Reading a series of minibinder variants against DNA polymerase III subunit chi

A tryptophan on a helix, beside a loop carrying a phenylalanine, marked the site on bacterial DNA polymerase III subunit chi where a 77-residue minibinder was modelled with two helices against the surface.

The target sequence: MSQIDFHILDNKDNSSLLVYACRVARKAYNNGYRVYIRVENEQDMQQLDTLLWTFSELDFIPHASIATECGQEPVIIGMIEYTGDSNMVLINISTKMASNYSRYSRVIELISNDPGCKSAGRNRYRKYQQMNEKLNNHVVSVN

The starting binder: NNNKTKREIRLEKMLAAVQKELNKVGVHDFKLFVKLREMKKNGDSKEDIKKVEDEIAVLKVILAEFTKIIKAIKAML

A model of the two together, with the target as the first chain:
């Protein structure tokens, strides 16, 4: 049974959403989980890849984009349904609910304050409710 | 290669190669971290845990050196 958390950002801009996604991925990675970050488009994928390479020795996170290869990296970024497992966390910044979400130990749905993102987020929230899932909500600010 | 010099092309190839090796070392480090967590949960001996901790410490030094190399290459671009 997957733990499903909605993280609702006070920020409207997409850059803040991507920075926050990196912070969540780092926390999961530091706790020994593999991470799949599902993105809406290639631009977000490229920006996340760049953000994850922006590091000090304490900040490095091994990662790969699925479009380049499938590897053993603890953090994987992609636009598709990725087969997860009980040692993986799904971080979803795309507009669609993952049909295979129950394979992950934890699902983290990220929603910015952008009206379109909020609308897509409400749709995902409703879909989880229709599946009788227990949802946890967190309101956050990215400085 | 949009108006890039031969020097810039070589540096970019070097950066990509170093990043690839850094990822390989990082994957190994991550696997050991997960192993260590399981060993502590299972109550493995302090001696066995120390061996894994020492291996992780070596990998962390290697990761730090790769990070310095990447920063130096990026500064040359």
């Amino acid at each position: 049974m997957s733990q499903i958390d909605f993280h609702i950002l006070d920020n409207k801009d997409n850059s803040s959403l991507l920075v926050y996604a990196c912070r969540v991925a780092r926390k999961a990675y530091n706790n020994g989980y593999r991470v799949y970050i599902r993105v809406e488009n290639e631009q977000d994928m490229q920006q996340l890849d760049t953000l994850l390479w922006t590091f000090s020795e304490l900040d490095f996170i091994p990662h790969a984009s699925i479009a380049t290869e499938c590897g053993q990296e603890p953090v994987i970024i992609g636009m598709i349904e990725y087969t997860g497992d009980s040692n993986m966390v799904l971080i979803n910044i795309s507009t669609k609910m993952a049909s295979n979400y129950s394979r992950y130990s934890r699902v983290i749905e990220l929603i910015s304050n952008d009206p379109g993102c909020k609308s897509a987020g409400r749709n995902r929230y409703r879909k989880y409710q229709q599946m009788n899932e227990k949802l946890n909500n967190h309101v956050v600010s990215v400085n | 290669n949009n108006n890039k010099t031969k020097r810039e092309i070589r540096l970019e190839k070097m950066l990509a190669a170093v990043q690839k090796e850094l990822n390989k070392v990082g994957v190994h480090d991550f696997k050991l971290f997960v192993k260590l967590r399981e060993m502590k949960k299972n109550g493995d001996s302090k001696e066995d845990i120390k061996k894994v901790e020492d291996e992780i410490a070596v990998l962390k030094v290697i990761l730090a050196e790769f990070t310095k190399i990447i920063k130096a290459i990026k500064a040359m671009l």

All structures were predicted, and all binding outcomes were computed from them rather than measured. Each variant made one edit to the incumbent, the best binder so far.

Changing asparagine 23 to glutamate made the binder inferior to the incumbent in predicted binding. From the first helix, the asparagine had touched target Trp53 and hydrogen-bonded to the backbone of target His63. The variant could not be placed reliably, perhaps because glutamate is longer, charged and unable to donate a hydrogen bond.

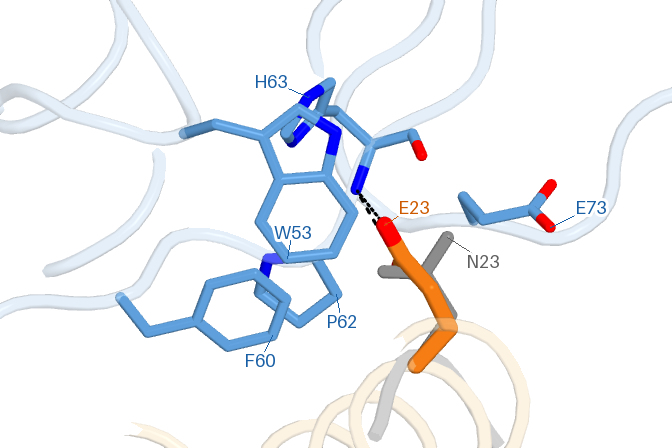
Asparagine 23 (gray) to glutamate (orange), with target Trp53, His63 and Glu73 in blue. In every panel, a dashed line is a polar contact in that particular model; only those that persist from model to model count as bonds in the text.

Editing glutamine 19 to isoleucine was expected to weaken binding. This first-helix glutamine had rested against target Trp53, and no dependable arrangement emerged without it. Isoleucine branches next to the backbone, a shape that may have fitted the ring poorly.

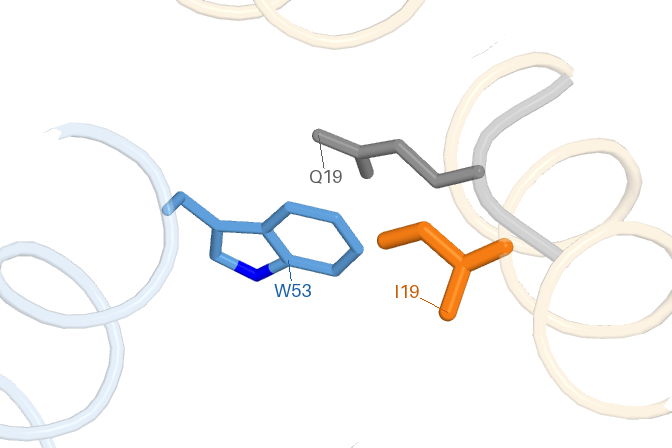
Glutamine 19 to isoleucine, beside target Trp53.

For the leucine 63 to methionine variant, predicted affinity improved, and it became the incumbent. Both side chains reached from the second helix to target Phe60, so the contacts alone did not explain the gain. Unbranched, flexible methionine may have settled better against the ring.

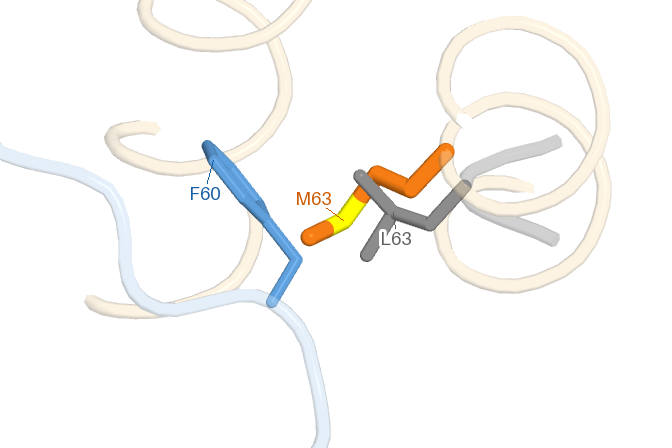
Leucine 63 to methionine, beside target Phe60.

The binder bearing phenylalanine 30 to glycine was predicted to engage the target far less tightly than the incumbent. Its first-helix ring had lain against target Tyr29, Gly32, Tyr33, Arg34 and Pro74, and the variant had no convincing placement. Removing the side chain probably left that broad patch uncovered.

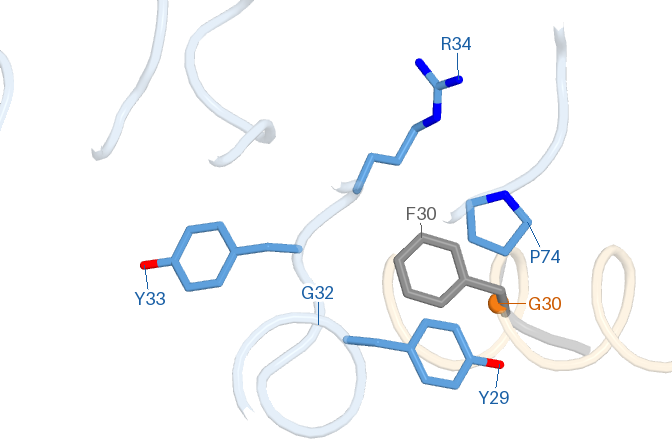
Phenylalanine 30 to glycine, among target Tyr29, Gly32, Tyr33, Arg34 and Pro74.

Introduced into the incumbent, glycine 26 to valine produced a large loss in computed binding. The glycine, in the first helix, had only grazed target Pro62, yet valine left the docking uncertain. A glycine with little contact can mark a place where a helix passes too close to admit a side chain.

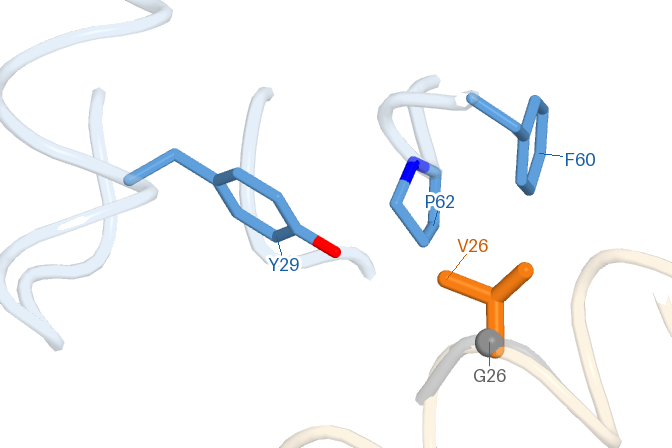
Glycine 26 to valine, overlaid on the earlier pose near target Tyr29, Phe60 and Pro62.

Next came leucine 22 to arginine, which lowered predicted affinity. The first-helix leucine had touched target Trp53 and Phe60, whereas arginine kept only Phe60. Binder Asn23 gained contacts with target Phe60, Pro62 and Glu73, but these apparently could not offset a long, charged side chain on a nonpolar surface.

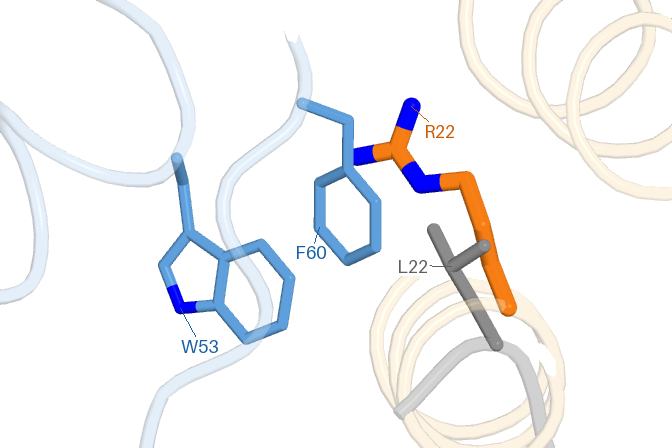
Leucine 22 to arginine, beside target Trp53 and Phe60.

Changing arginine 37 to glycine made the binder far inferior in modelled binding. The arginine had hydrogen-bonded to the backbone of target Asn31, and the variant found no trustworthy position. Besides removing that bond, glycine may have loosened the first helix, since it gives the backbone unusual freedom.

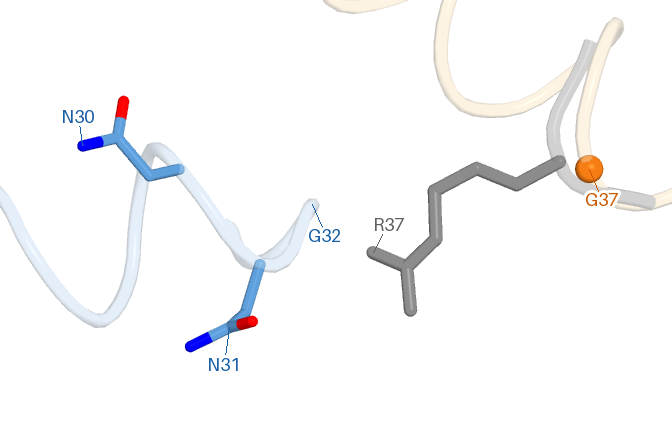
Arginine 37 to glycine, overlaid on the earlier pose near target Asn30, Asn31 and Gly32.

Editing glycine 26 to tryptophan was expected to make binding weaker. Where glycine had skimmed target Pro62, the binder now sat differently, with tryptophan against target Ile8, Ile111, Ser112, Asn113 and Lys118 and hydrogen-bonded to the Leu9 backbone. These new contacts belonged to another arrangement, suggesting that the original had no room for the ring.

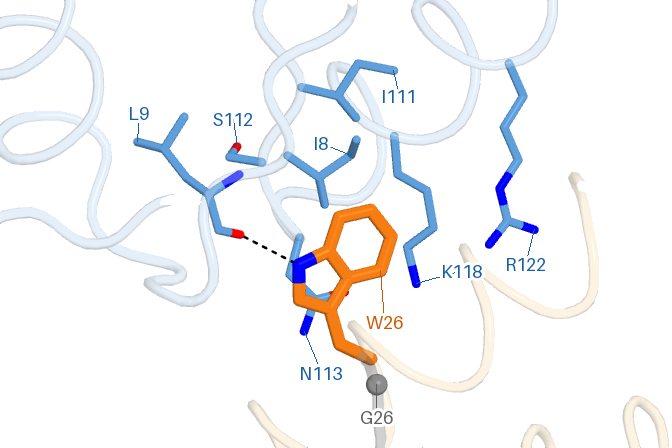
Glycine 26 to tryptophan, with the old binder overlaid on the new pose near target Ile8, Leu9, Ile111 and Lys118.

For the asparagine 23 to arginine variant, computed affinity declined. Asparagine had bonded to the target's His63 backbone and touched Glu73, while arginine only brushed these and their neighbours. Binder Lys31 gained a hydrogen bond to target Gln72, and binder Lys71 a salt bridge to target Glu57, without making up the difference. With both charges disfavored, the short neutral amide seemed to matter.

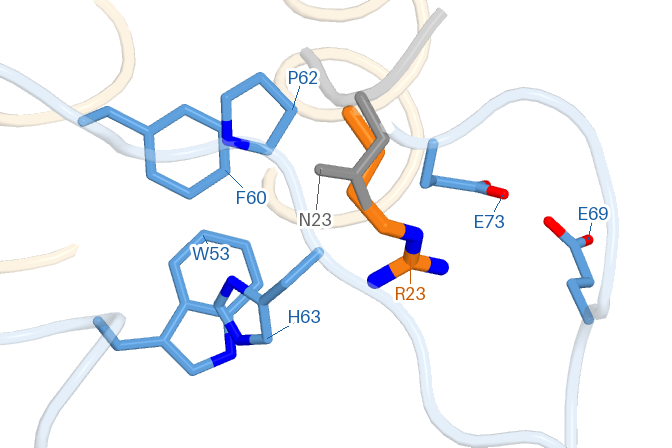
Asparagine 23 to arginine, near target Trp53, His63 and Glu73.

The binder bearing leucine 22 to alanine was predicted to engage the target far more tightly, and became the incumbent. Alanine still touched target Trp53 and Phe60, while binder Phe33 now reached target Asn31 and binder Thr67 reached target Leu58 and Asp59. The smaller side chain plausibly let both helices sit closer, which would also explain the trouble with bulky arginine.

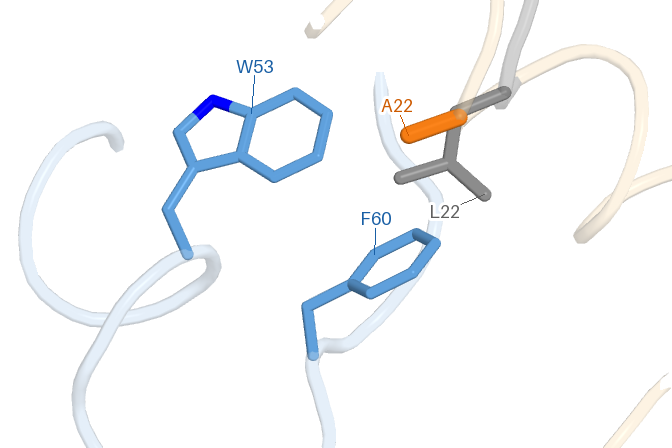
Leucine 22 to alanine, beside target Trp53 and Phe60.

Introduced into this incumbent, phenylalanine 30 to methionine produced a large loss in predicted binding. Methionine kept target Tyr29 and Pro74 but gave up Gly32, Tyr33 and Arg34, and binder Thr67 lost a hydrogen bond to the target's Phe60 backbone. A narrow hydrophobic chain apparently could not replace a flat ring.

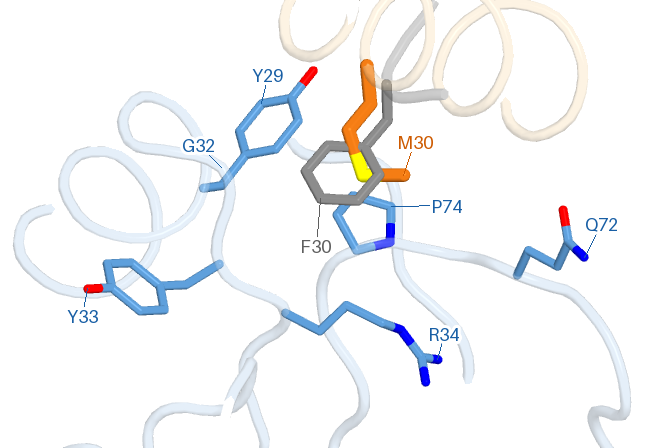
Phenylalanine 30 to methionine, among target Tyr29, Gly32, Tyr33, Arg34 and Pro74.

Next came lysine 74 to isoleucine, which raised computed affinity and was carried forward. The second-helix lysine had leaned on target Thr54, which isoleucine scarcely reached. The contacts therefore offered no explanation for the gain.

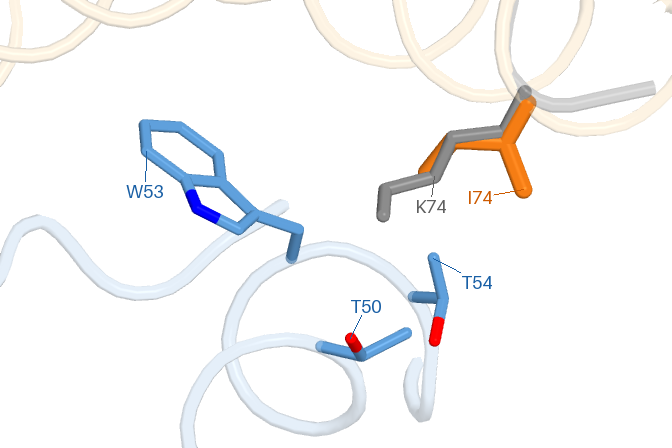
Lysine 74 to isoleucine, near target Thr50, Trp53 and Thr54.

Changing phenylalanine 33 to glutamine left predicted binding about on par with the incumbent, which stayed. The first-helix ring had covered target Asn30, Asn31 and Gly32, whereas glutamine made no lasting contact. Hydrogen bonds from binder Arg37 and Lys71 to the target backbone at Asn31 and Glu57 also vanished. That hinted that glycine at position 37 had cost more than its lost bond.

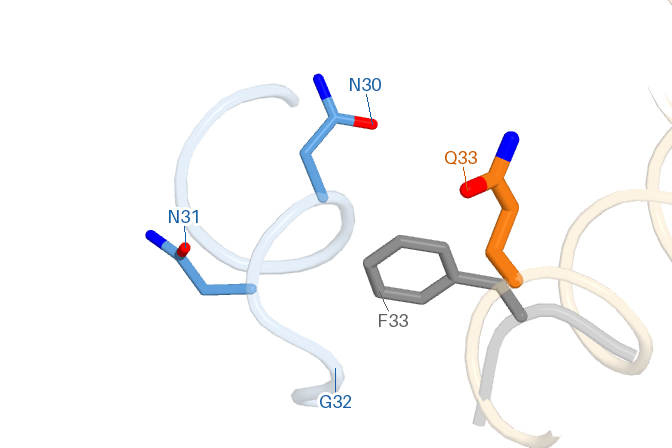
Phenylalanine 33 to glutamine, near target Asn30, Asn31 and Gly32.

Editing phenylalanine 33 to aspartate was expected to make little difference to binding, and the edit was not kept. Aspartate also lacked a steady partner, and the same hydrogen bonds disappeared, although binder Arg37 now bonded to the target's Asn30 backbone and touched Asn31. Despite its contacts, this ring seemed dispensable.

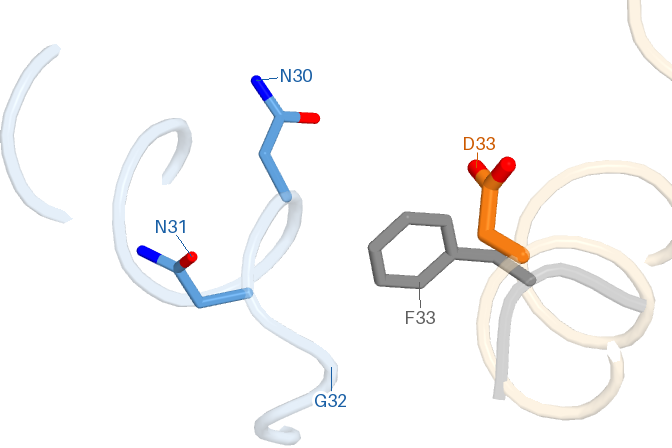
Phenylalanine 33 to aspartate, near target Asn30, Asn31 and Gly32.

For the phenylalanine 30 to valine variant, predicted affinity declined sharply. Of the ring's partners, valine retained only target Arg34 and Pro74. Binder Asn23 and Asp29 gained contacts, but binder Ala22 lost target Trp53, and binder Phe33 lost target Asn30 and Asn31. Like glycine and methionine, valine probably covered too little of the patch.

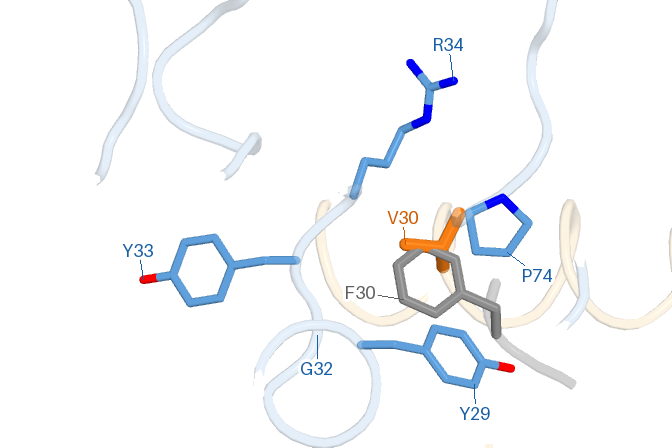
Phenylalanine 30 to valine, among target Tyr29, Gly32, Tyr33, Arg34 and Pro74.

The binder bearing glycine 26 to aspartate was predicted to engage the target far less tightly. The glancing approach to target Pro62 gave way to an uncertain placement. Branched, aromatic and acidic replacements had now all fared worse, pointing to lack of space as the shared cause.

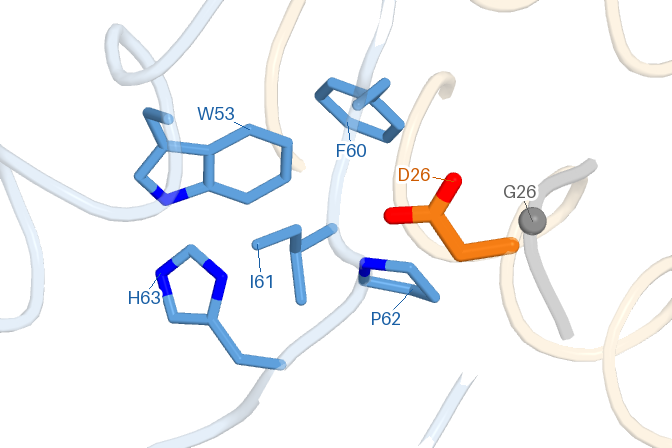
Glycine 26 to aspartate, near target Phe60, Pro62 and His63.

Introduced into the incumbent, glutamine 19 to methionine produced essentially no change in computed binding and was set aside. Both residues lay against target Trp53. Given the isoleucine result, a long, flexible shape seemed more important here than polarity.

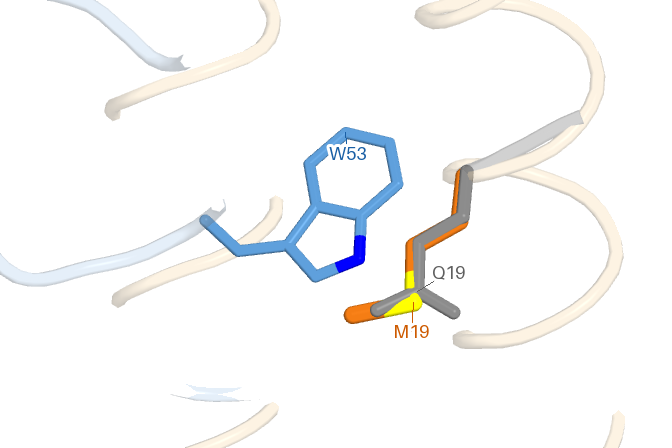
Glutamine 19 to methionine, beside target Trp53.

Next came lysine 71 to glutamate, which lowered predicted affinity. From the second helix, lysine had touched target Thr54 and hydrogen-bonded to the target backbone at Thr54, Ser56 and Glu57. Glutamate hardly met them, presumably because backbone carbonyl oxygens welcome a positive hydrogen-bond donor and repel a carboxylate.

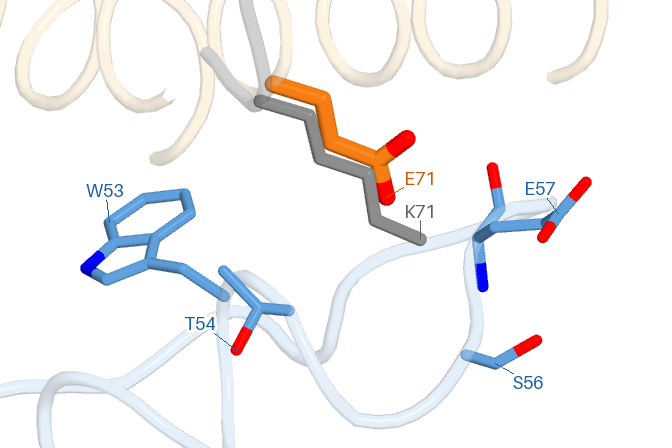
Lysine 71 to glutamate, near target Thr54, Ser56 and Glu57.

Changing threonine 67 to lysine left modelled binding roughly level, so the incumbent stood. Lysine preserved this second-helix position's contacts with target Leu58 and Asp59 and added hydrogen bonds to the target backbone at Trp53, Ser56 and Asp59. Meanwhile binder Lys71 traded target Thr54 for a salt bridge with target Glu57, and binder Phe33 lost target Asn31. Gains and losses may have cancelled.

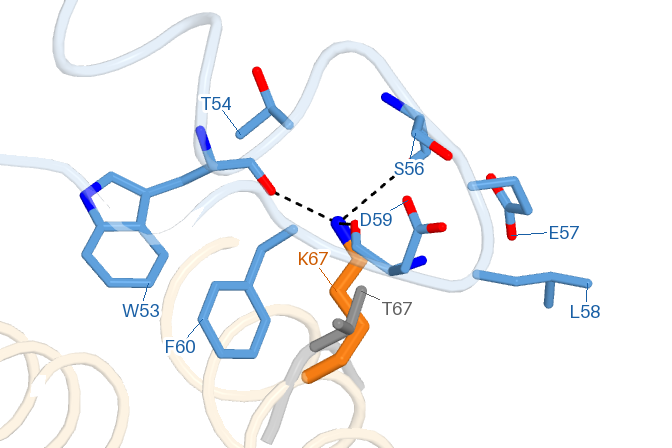
Threonine 67 to lysine, near target Trp53, Ser56, Leu58 and Asp59.

The best design combined leucine 63 to methionine, leucine 22 to alanine and lysine 74 to isoleucine. It ranked far above the start in predicted binding, with a confidently modelled interface.

Its sequence: NNNKTKREIRLEKMLAAVQKEANKVGVHDFKLFVKLREMKKNGDSKEDIKKVEDEIAVLKVIMAEFTKIIKAIIAML

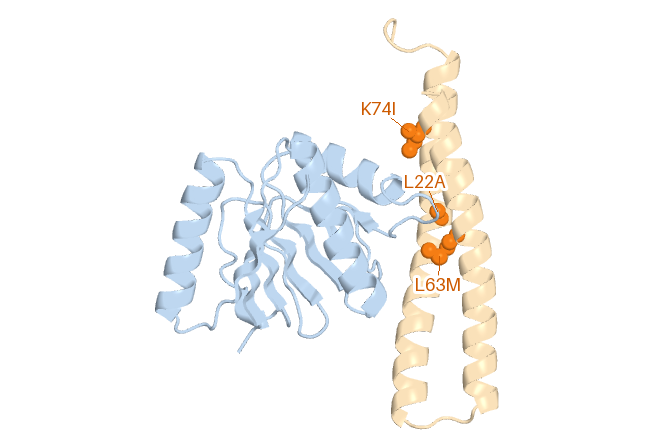
The final complex, with the target pale blue, the binder pale orange and side chains differing from the start as orange spheres.

On the binder's first helix, the predictions favored the broad ring of Phe30 over the target patch around Tyr29 and Pro74, a bare Gly26 opposite target Pro62, and a small Ala22 against target Trp53 and Phe60. They also favored the short amide of binder Asn23 at the target's His63 backbone, a flexible glutamine or methionine at position 19, and arginine over glycine at 37. Position 33 tolerated polar replacements.

On the second helix, they favored methionine at 63 against target Phe60, a positive donor at 71 facing the target backbone, and, for unclear reasons, isoleucine at 74, while threonine and lysine served about equally at 67. They argued against losing the ring at 30, adding a side chain at 26, or placing bulk at 22, long charged residues at 23, isoleucine at 19 or an acid at 71.